Side-chain replacements in a minibinder for a phage head-tail adaptor

The starting design is an 80-residue minibinder that lays two helices against a phage head-tail adaptor from Eubacteriales.

Target sequence, possibly one domain of the protein: MRFDTLAKVYKIEKISDGQGGYIEDKNFYKDIYCNKSSLRLEKQIQIFGVANYESINIITMDEIDVKSFYILINGIYYKSISKPKRVKNKTYITLDVLEHAS

Starting binder sequence: GKKEAKRVKGLLKEVDDIENPVDKVDRKIVKRLRKAEANGASKAKIARIQRERDRVNVIAEPIDRAAFALIEMLKAAEAQ

On binder helix 1, Leu12 rests against target Val87, while Asp16, Asp17 and Asp23 form salt bridges among target Lys88, Lys90 and Arg2. Helix 2 crosses the target's strands, where binder Phe68 meets target Asn57, Ile59 and Tyr92, and binder Glu78 pairs with target Lys85.

All structures and effects here are computed predictions, and none is confirmed by experiment. Each variant is compared with the template, meaning the best design up to that point, and replacements always refer to the binder.

The replacement p.Ile71Phe is predicted to stabilize the complex. Isoleucine at this helix 2 position lies against target Lys85 and Tyr92, whereas phenylalanine contacts Asn57, Tyr92 and Ile93. Binder Leu12 and Phe68 gain contacts too, while Asp64, Arg65 and Ala67 lose some. The broad ring probably covers the strand surface better, and this variant becomes the template.

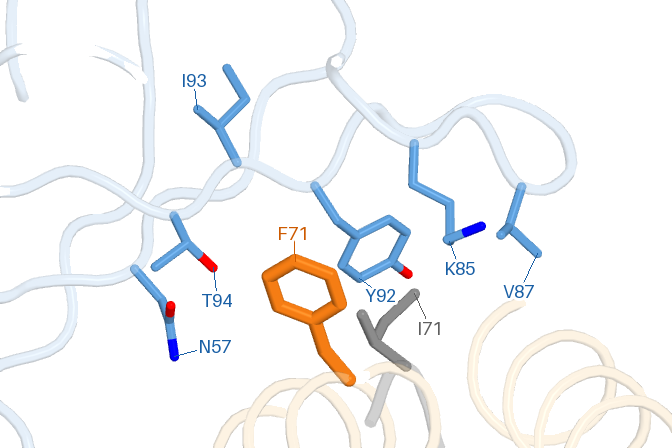
The site of p.Ile71Phe, with the old side chain gray, the new one orange and target residues, including Asn57, Tyr92 and Ile93, blue. Only one of the repeated predictions is pictured each time, with dashes for its possible hydrogen bonds; the discussion ignores those that don't recur across predictions.

With p.Ala67Arg, predicted affinity is far lower. Ala67, on helix 2, only grazes target Ile59 and Tyr92, and the arginine variant cannot be placed reliably on the target. There may be too little room here for a long, charged side chain.

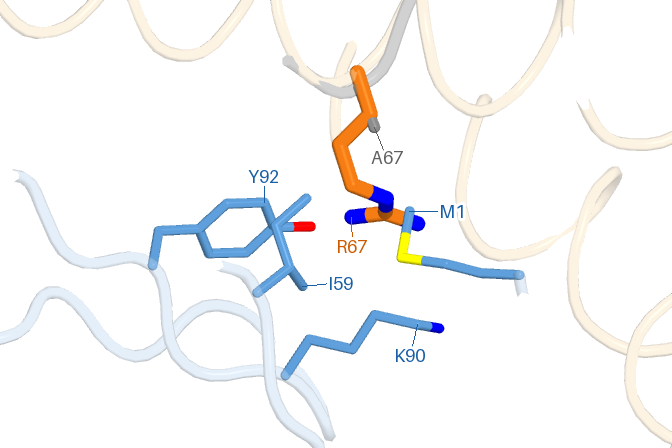
The p.Ala67Arg variant overlaid on the template pose, near target Ile59 and Tyr92.

Further along helix 2, p.Glu72Trp is predicted to impair binding severely. Glutamate hydrogen-bonds to target Asn57, and with tryptophan no dependable arrangement emerges. The indole cannot accept a hydrogen bond as a carboxylate does, and its bulk may add to the cost.

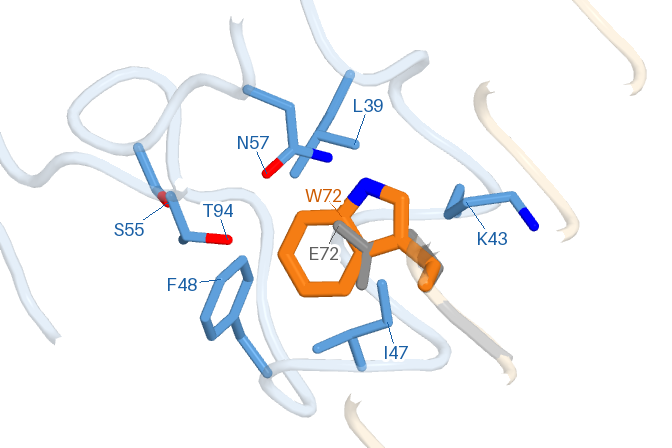
The p.Glu72Trp variant overlaid on the template pose, with target Leu39, Phe48 and Asn57.

On helix 1, p.Asp16Tyr is predicted to destabilize the complex greatly. Aspartate lies against target Lys88 and forms a salt bridge with Lys90. The variant's placement is uncertain, but a large neutral ring is plausibly a poor substitute for a compact acid among these lysines.

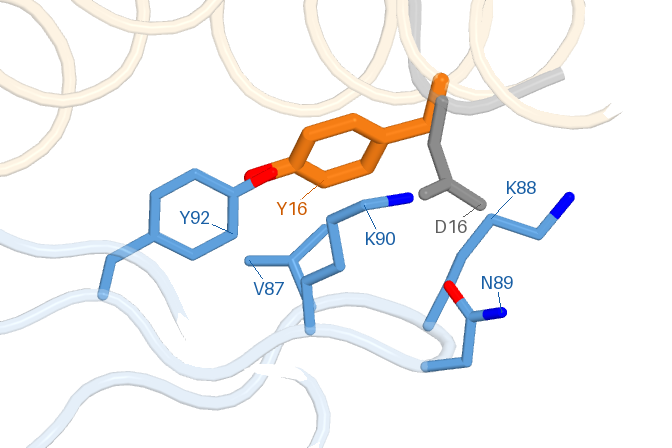
The p.Asp16Tyr variant overlaid on the template pose, beside target Lys88, Asn89 and Lys90.

The combination p.Asp17Lys + p.Asp23Asn + p.Phe68Tyr has much lower predicted affinity. In the template, binder Asp17 and Asp23 pair with target Lys88 and Lys90 respectively, and Phe68 covers target Asn35 to Ser37 and Asn57 to Ile59. The variant, which finds no well-defined position, reverses one charge, removes another and adds a hydroxyl to the ring. Their separate effects cannot be told apart.

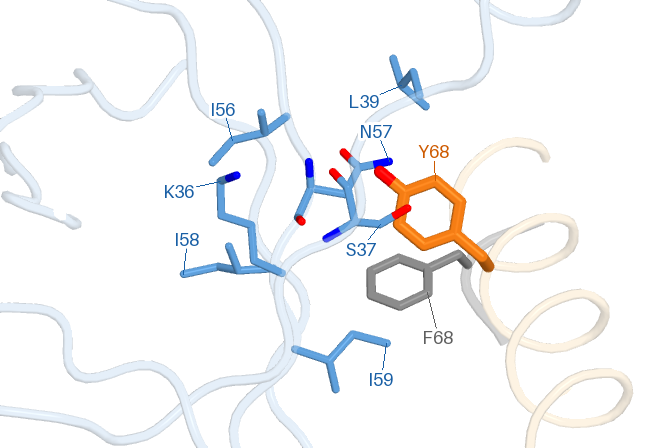
The p.Phe68Tyr replacement overlaid on the template pose, among target Ser37, Asn57 and Ile59.

Predicted binding is essentially unchanged by p.Glu19Ala. Glutamate on helix 1 forms a salt bridge with target Lys90, while alanine makes no lasting contact. The bridge seems dispensable, perhaps because binder Asp16 and Asp23 also engage that lysine. The template keeps Glu19.

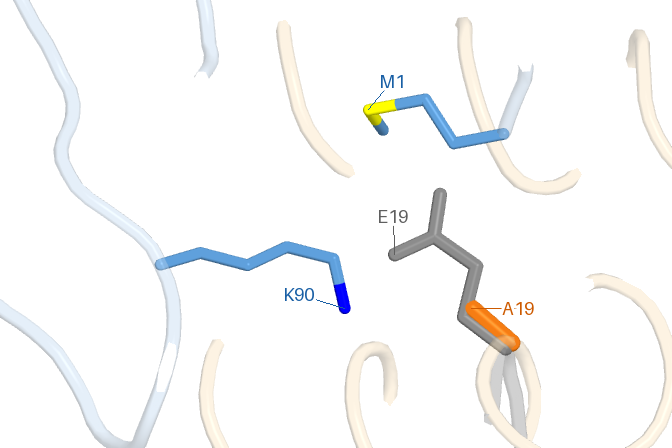
The site of p.Glu19Ala, with target Met1 and Lys90.

The variant p.Lys75Arg likewise leaves predicted affinity about level. Lysine on helix 2 hydrogen-bonds to target Asn57 and Thr94; arginine bonds only to Thr94 but also leans against it. The exchange appears even, and lysine stays.

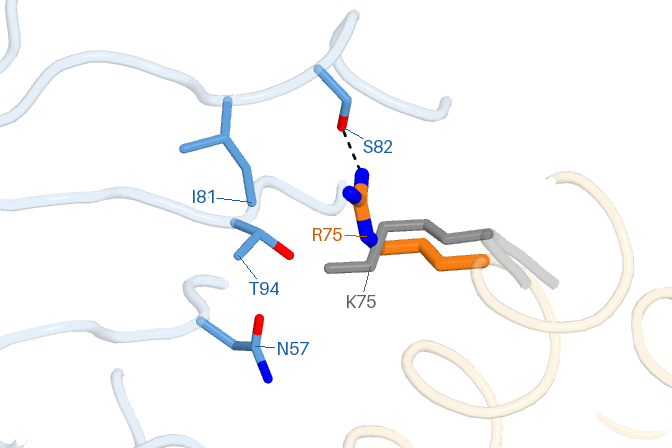
The site of p.Lys75Arg, near target Asn57, Ser82 and Thr94.

A large destabilization is predicted for p.Phe68Asp. The template's ring spans the target strands bearing Asn35 and Ile59, and with aspartate the binder has no trustworthy docking geometry. A short carboxylate would probably leave this patch uncovered and be costly to shield from water.

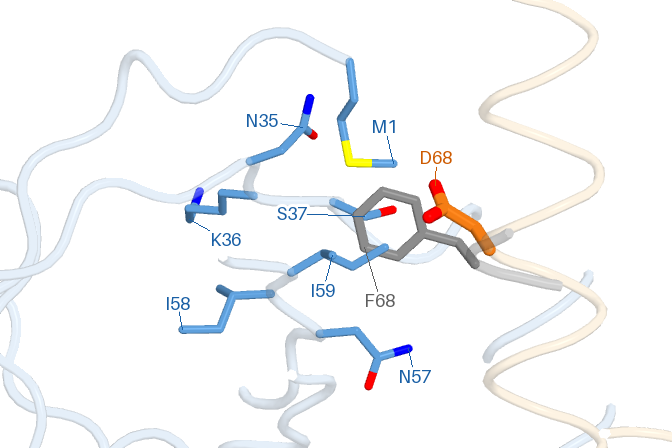
The p.Phe68Asp variant overlaid on the template pose, with target Asn35, Ser37, Asn57 and Ile59.

Near the end of helix 2, p.Glu78Arg is predicted to impair binding sharply. Glutamate forms a salt bridge with target Lys85, whereas arginine would bring like charges together. The variant's contacts are unresolved, but the result suggests that this charge pairing matters.

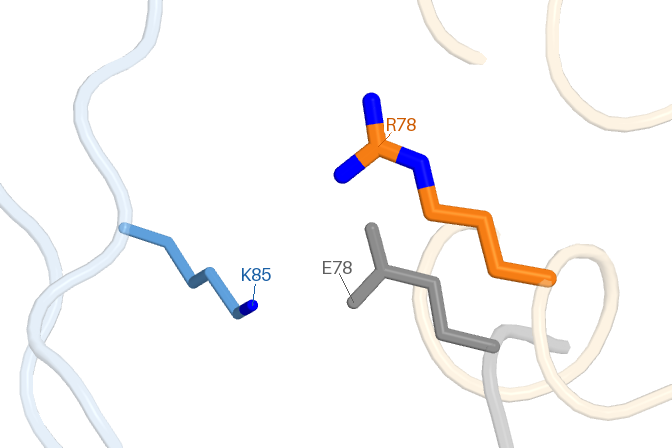
The site of p.Glu78Arg, beside target Lys85.

Predicted affinity is also far lower for p.Leu12Gly. Leucine nestles against target Val87 and Tyr92, and without it the binder's position becomes doubtful. Glycine offers no side chain to this nonpolar patch and may also loosen helix 1.

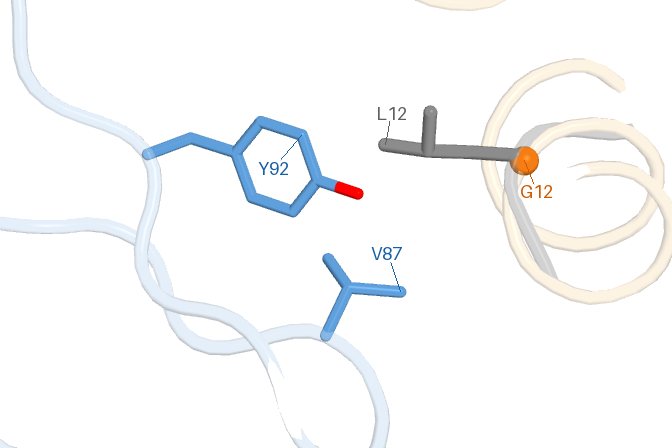
The p.Leu12Gly variant overlaid on the template pose, facing target Val87 and Tyr92.

The replacement p.Phe71Leu is predicted to destabilize the complex markedly. The ring's contacts with target Asn57, Tyr92 and Ile93 give way to an ill-defined interface. Since both leucine and isoleucine fall short of phenylalanine, the site seems to favor the reach or flatness of a ring over hydrophobicity alone.

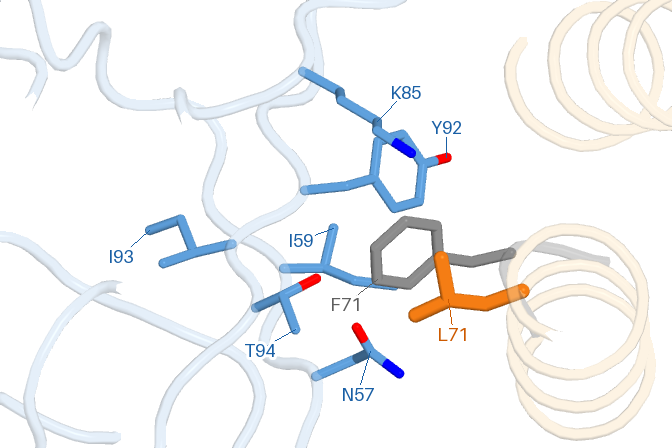
The site of p.Phe71Leu, among target Asn57, Tyr92 and Ile93.

For p.Asp16Glu, predicted affinity is much lower. Glutamate retains the charge that pairs Asp16 with target Lys90, next to Lys88, yet no reliable bound arrangement results. Taken with the tyrosine variant, this suggests that side-chain length is critical here and that charge alone is insufficient.

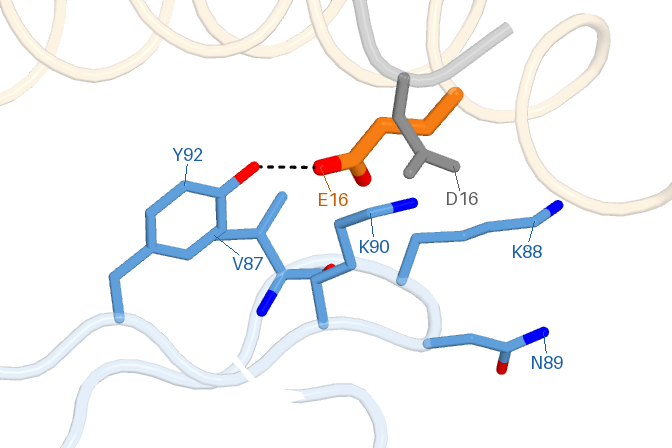
The site of p.Asp16Glu, with target Lys88, Asn89 and Lys90.

On helix 1, p.Asn20Met is predicted to improve binding. Asparagine's hydrogen bond to target Lys90 is exchanged for packing against the target loop residues Met61 and Asn89, and binder Asp16 gains a hydrogen bond to Asn89. A flexible, nonpolar side chain probably suits Met61 better than a short amide does. The replacement enters the template.

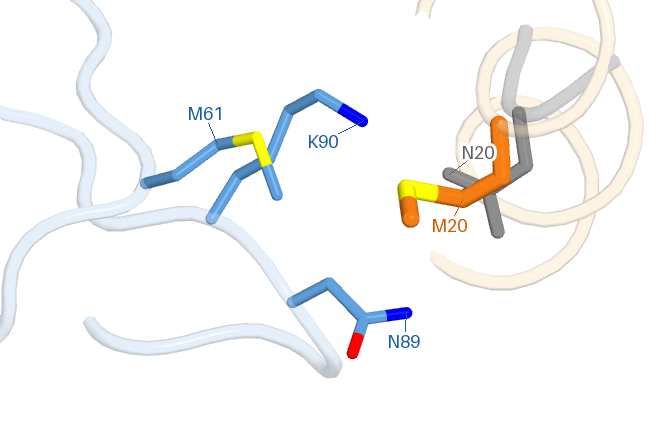
The site of p.Asn20Met, near target Met61, Asn89 and Lys90.

One turn along, p.Asp23Tyr gives higher predicted affinity. Aspartate touches target Met1, hydrogen-bonds to its backbone and pairs with Lys90. Tyrosine instead settles against target Phe3 and Met61, and binder Glu19 also reaches Phe3. The ring appears to extend the nonpolar cluster around binder Met20, outweighing the lost polar contacts, and it is carried forward.

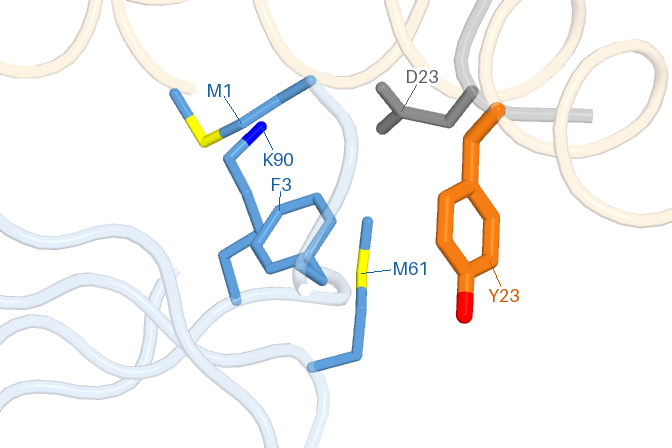
The site of p.Asp23Tyr, with target Met1, Phe3, Met61 and Lys90.

The variant p.Glu72Leu is predicted to destabilize the complex. Leucine gives up the hydrogen bond to target Asn57 and contacts Leu39, Ile47 and Phe48. Binder Lys75 also meets Phe48, while the binder's own Asn57 leaves target Arg2. As with tryptophan, a nonpolar side chain seems unable to make up for glutamate's polar contact.

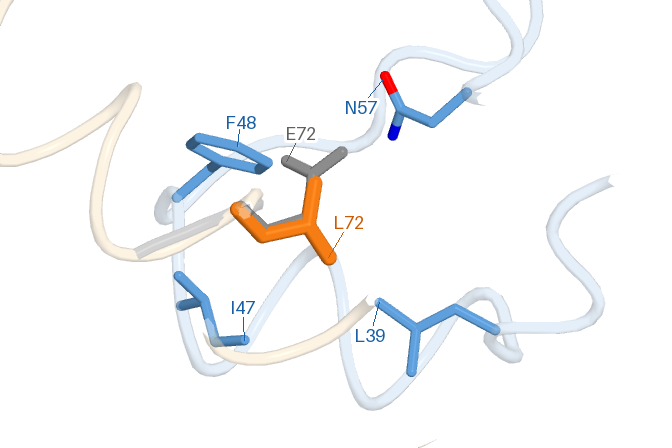
The site of p.Glu72Leu, with the template overlaid on the new pose near target Leu39, Ile47, Phe48 and Asn57.

With p.Lys9Glu, the predicted stability of the complex is about the same. Both side chains reach from helix 1 to target Val87, and glutamate adds a salt bridge to Lys85. Binder Glu19, Ala60 and Asp64 gain contacts with target Arg2, while Asp64 loses its packing against Met1. The contacts do not explain the absence of a gain, and Lys9 is retained.

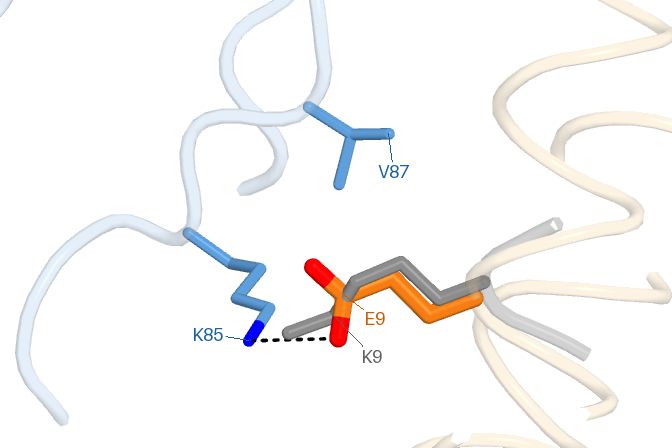
The site of p.Lys9Glu, beside target Lys85 and Val87.

The replacement p.Leu12Ile is predicted to be neutral. Isoleucine covers target Val87 and Tyr92 as leucine does, and binder Lys13 now touches Val87 too. Set against the glycine variant, this implies that nonpolar bulk matters more than branching. Leucine remains in the template.

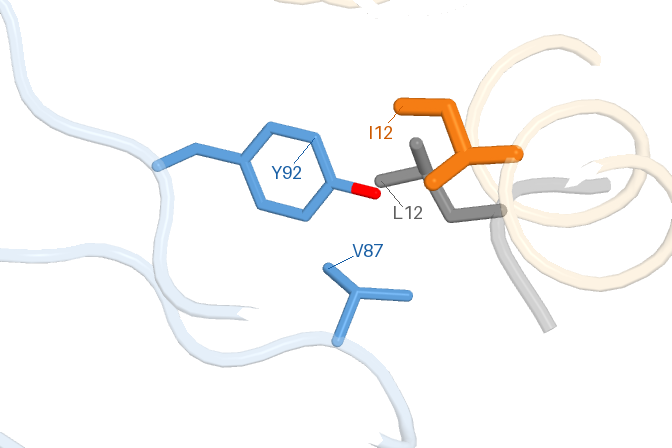
The site of p.Leu12Ile, facing target Val87 and Tyr92.

Predicted affinity is lower with p.Phe68Asn. Where the ring spreads from target Asn35 across to Ile59, asparagine merely brushes Asn57 and Ile59, and binder Glu19 loses contact with target Phe3. Because a neutral amide also falls short, the cost of aspartate here probably reflects lost packing at least in part.

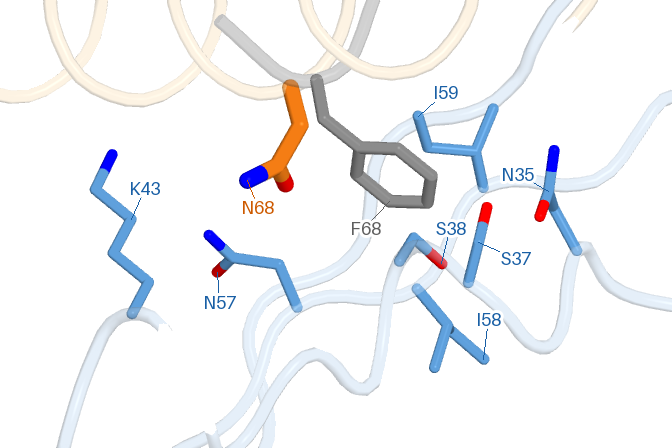
The site of p.Phe68Asn, among target Asn35, Ser37, Asn57 and Ile59.

The combination p.Lys13Glu + p.Glu19Asp + p.Asp64Thr is predicted to improve binding. Binder Glu13 lies against target Lys88 as lysine does, possibly with a more agreeable charge. Asp19 keeps its hydrogen bond to the target Met1 backbone and its salt bridge with Lys90, but trades packing against Phe3 for Met1. On helix 2, Thr64 still touches target Met1 without aspartate's backbone hydrogen bond. No replacement can be credited individually, and all are kept.

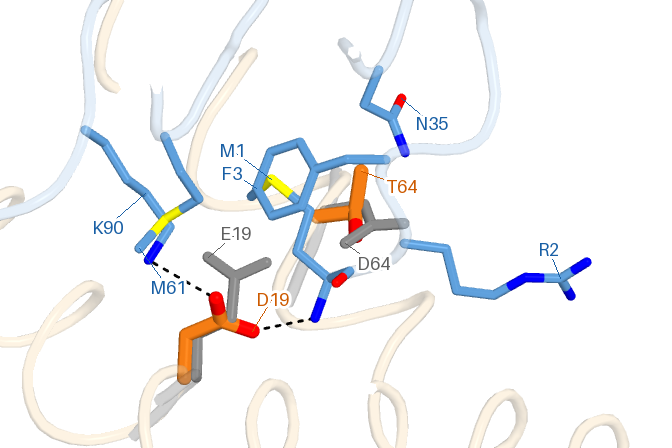
The sites of p.Glu19Asp + p.Asp64Thr, with target Met1, Arg2, Phe3 and Lys90.

The best design of the series thus carries p.Lys13Glu + p.Glu19Asp + p.Asn20Met + p.Asp23Tyr + p.Asp64Thr + p.Ile71Phe. Its predicted affinity is far higher than that of the starting design, and its interface is modelled with confidence.

Final binder sequence: GKKEAKRVKGLLEEVDDIDMPVYKVDRKIVKRLRKAEANGASKAKIARIQRERDRVNVIAEPITRAAFALFEMLKAAEAQ

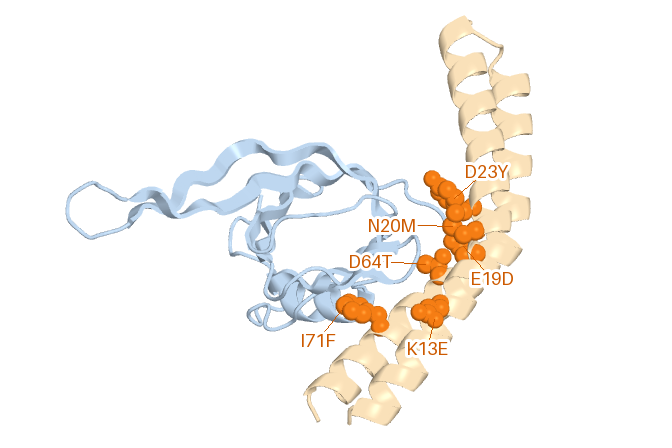
The whole final complex, with the target pale blue, the binder pale orange and side chains that differ from the start as orange spheres.

Against this target, the predictions favor nonpolar packing bordered by well-placed acids. On helix 2, they favor phenylalanine at binder positions 68 and 71, covering the target strands around Asn57, Ile59 and Tyr92. On helix 1, they favor leucine or isoleucine at position 12 against target Val87 and Tyr92, together with Met20 and Tyr23 in the region of target Met61 and Phe3. The preferred binder acids are Asp16 for target Lys90, Glu72 for Asn57 and Glu78 for Lys85. Binder positions 9, 19 and 75 tolerate the replacements tried, while Glu13, Asp19 and Thr64 are supported only as a set.

The predictions argue against small polar residues at binder position 68, aliphatic ones at 71, arginine at 67 or 78, glycine at 12, longer side chains at 16 and nonpolar ones at 72. A conservative replacement can be costly where the fit appears precise, and an added salt bridge does not by itself raise predicted affinity.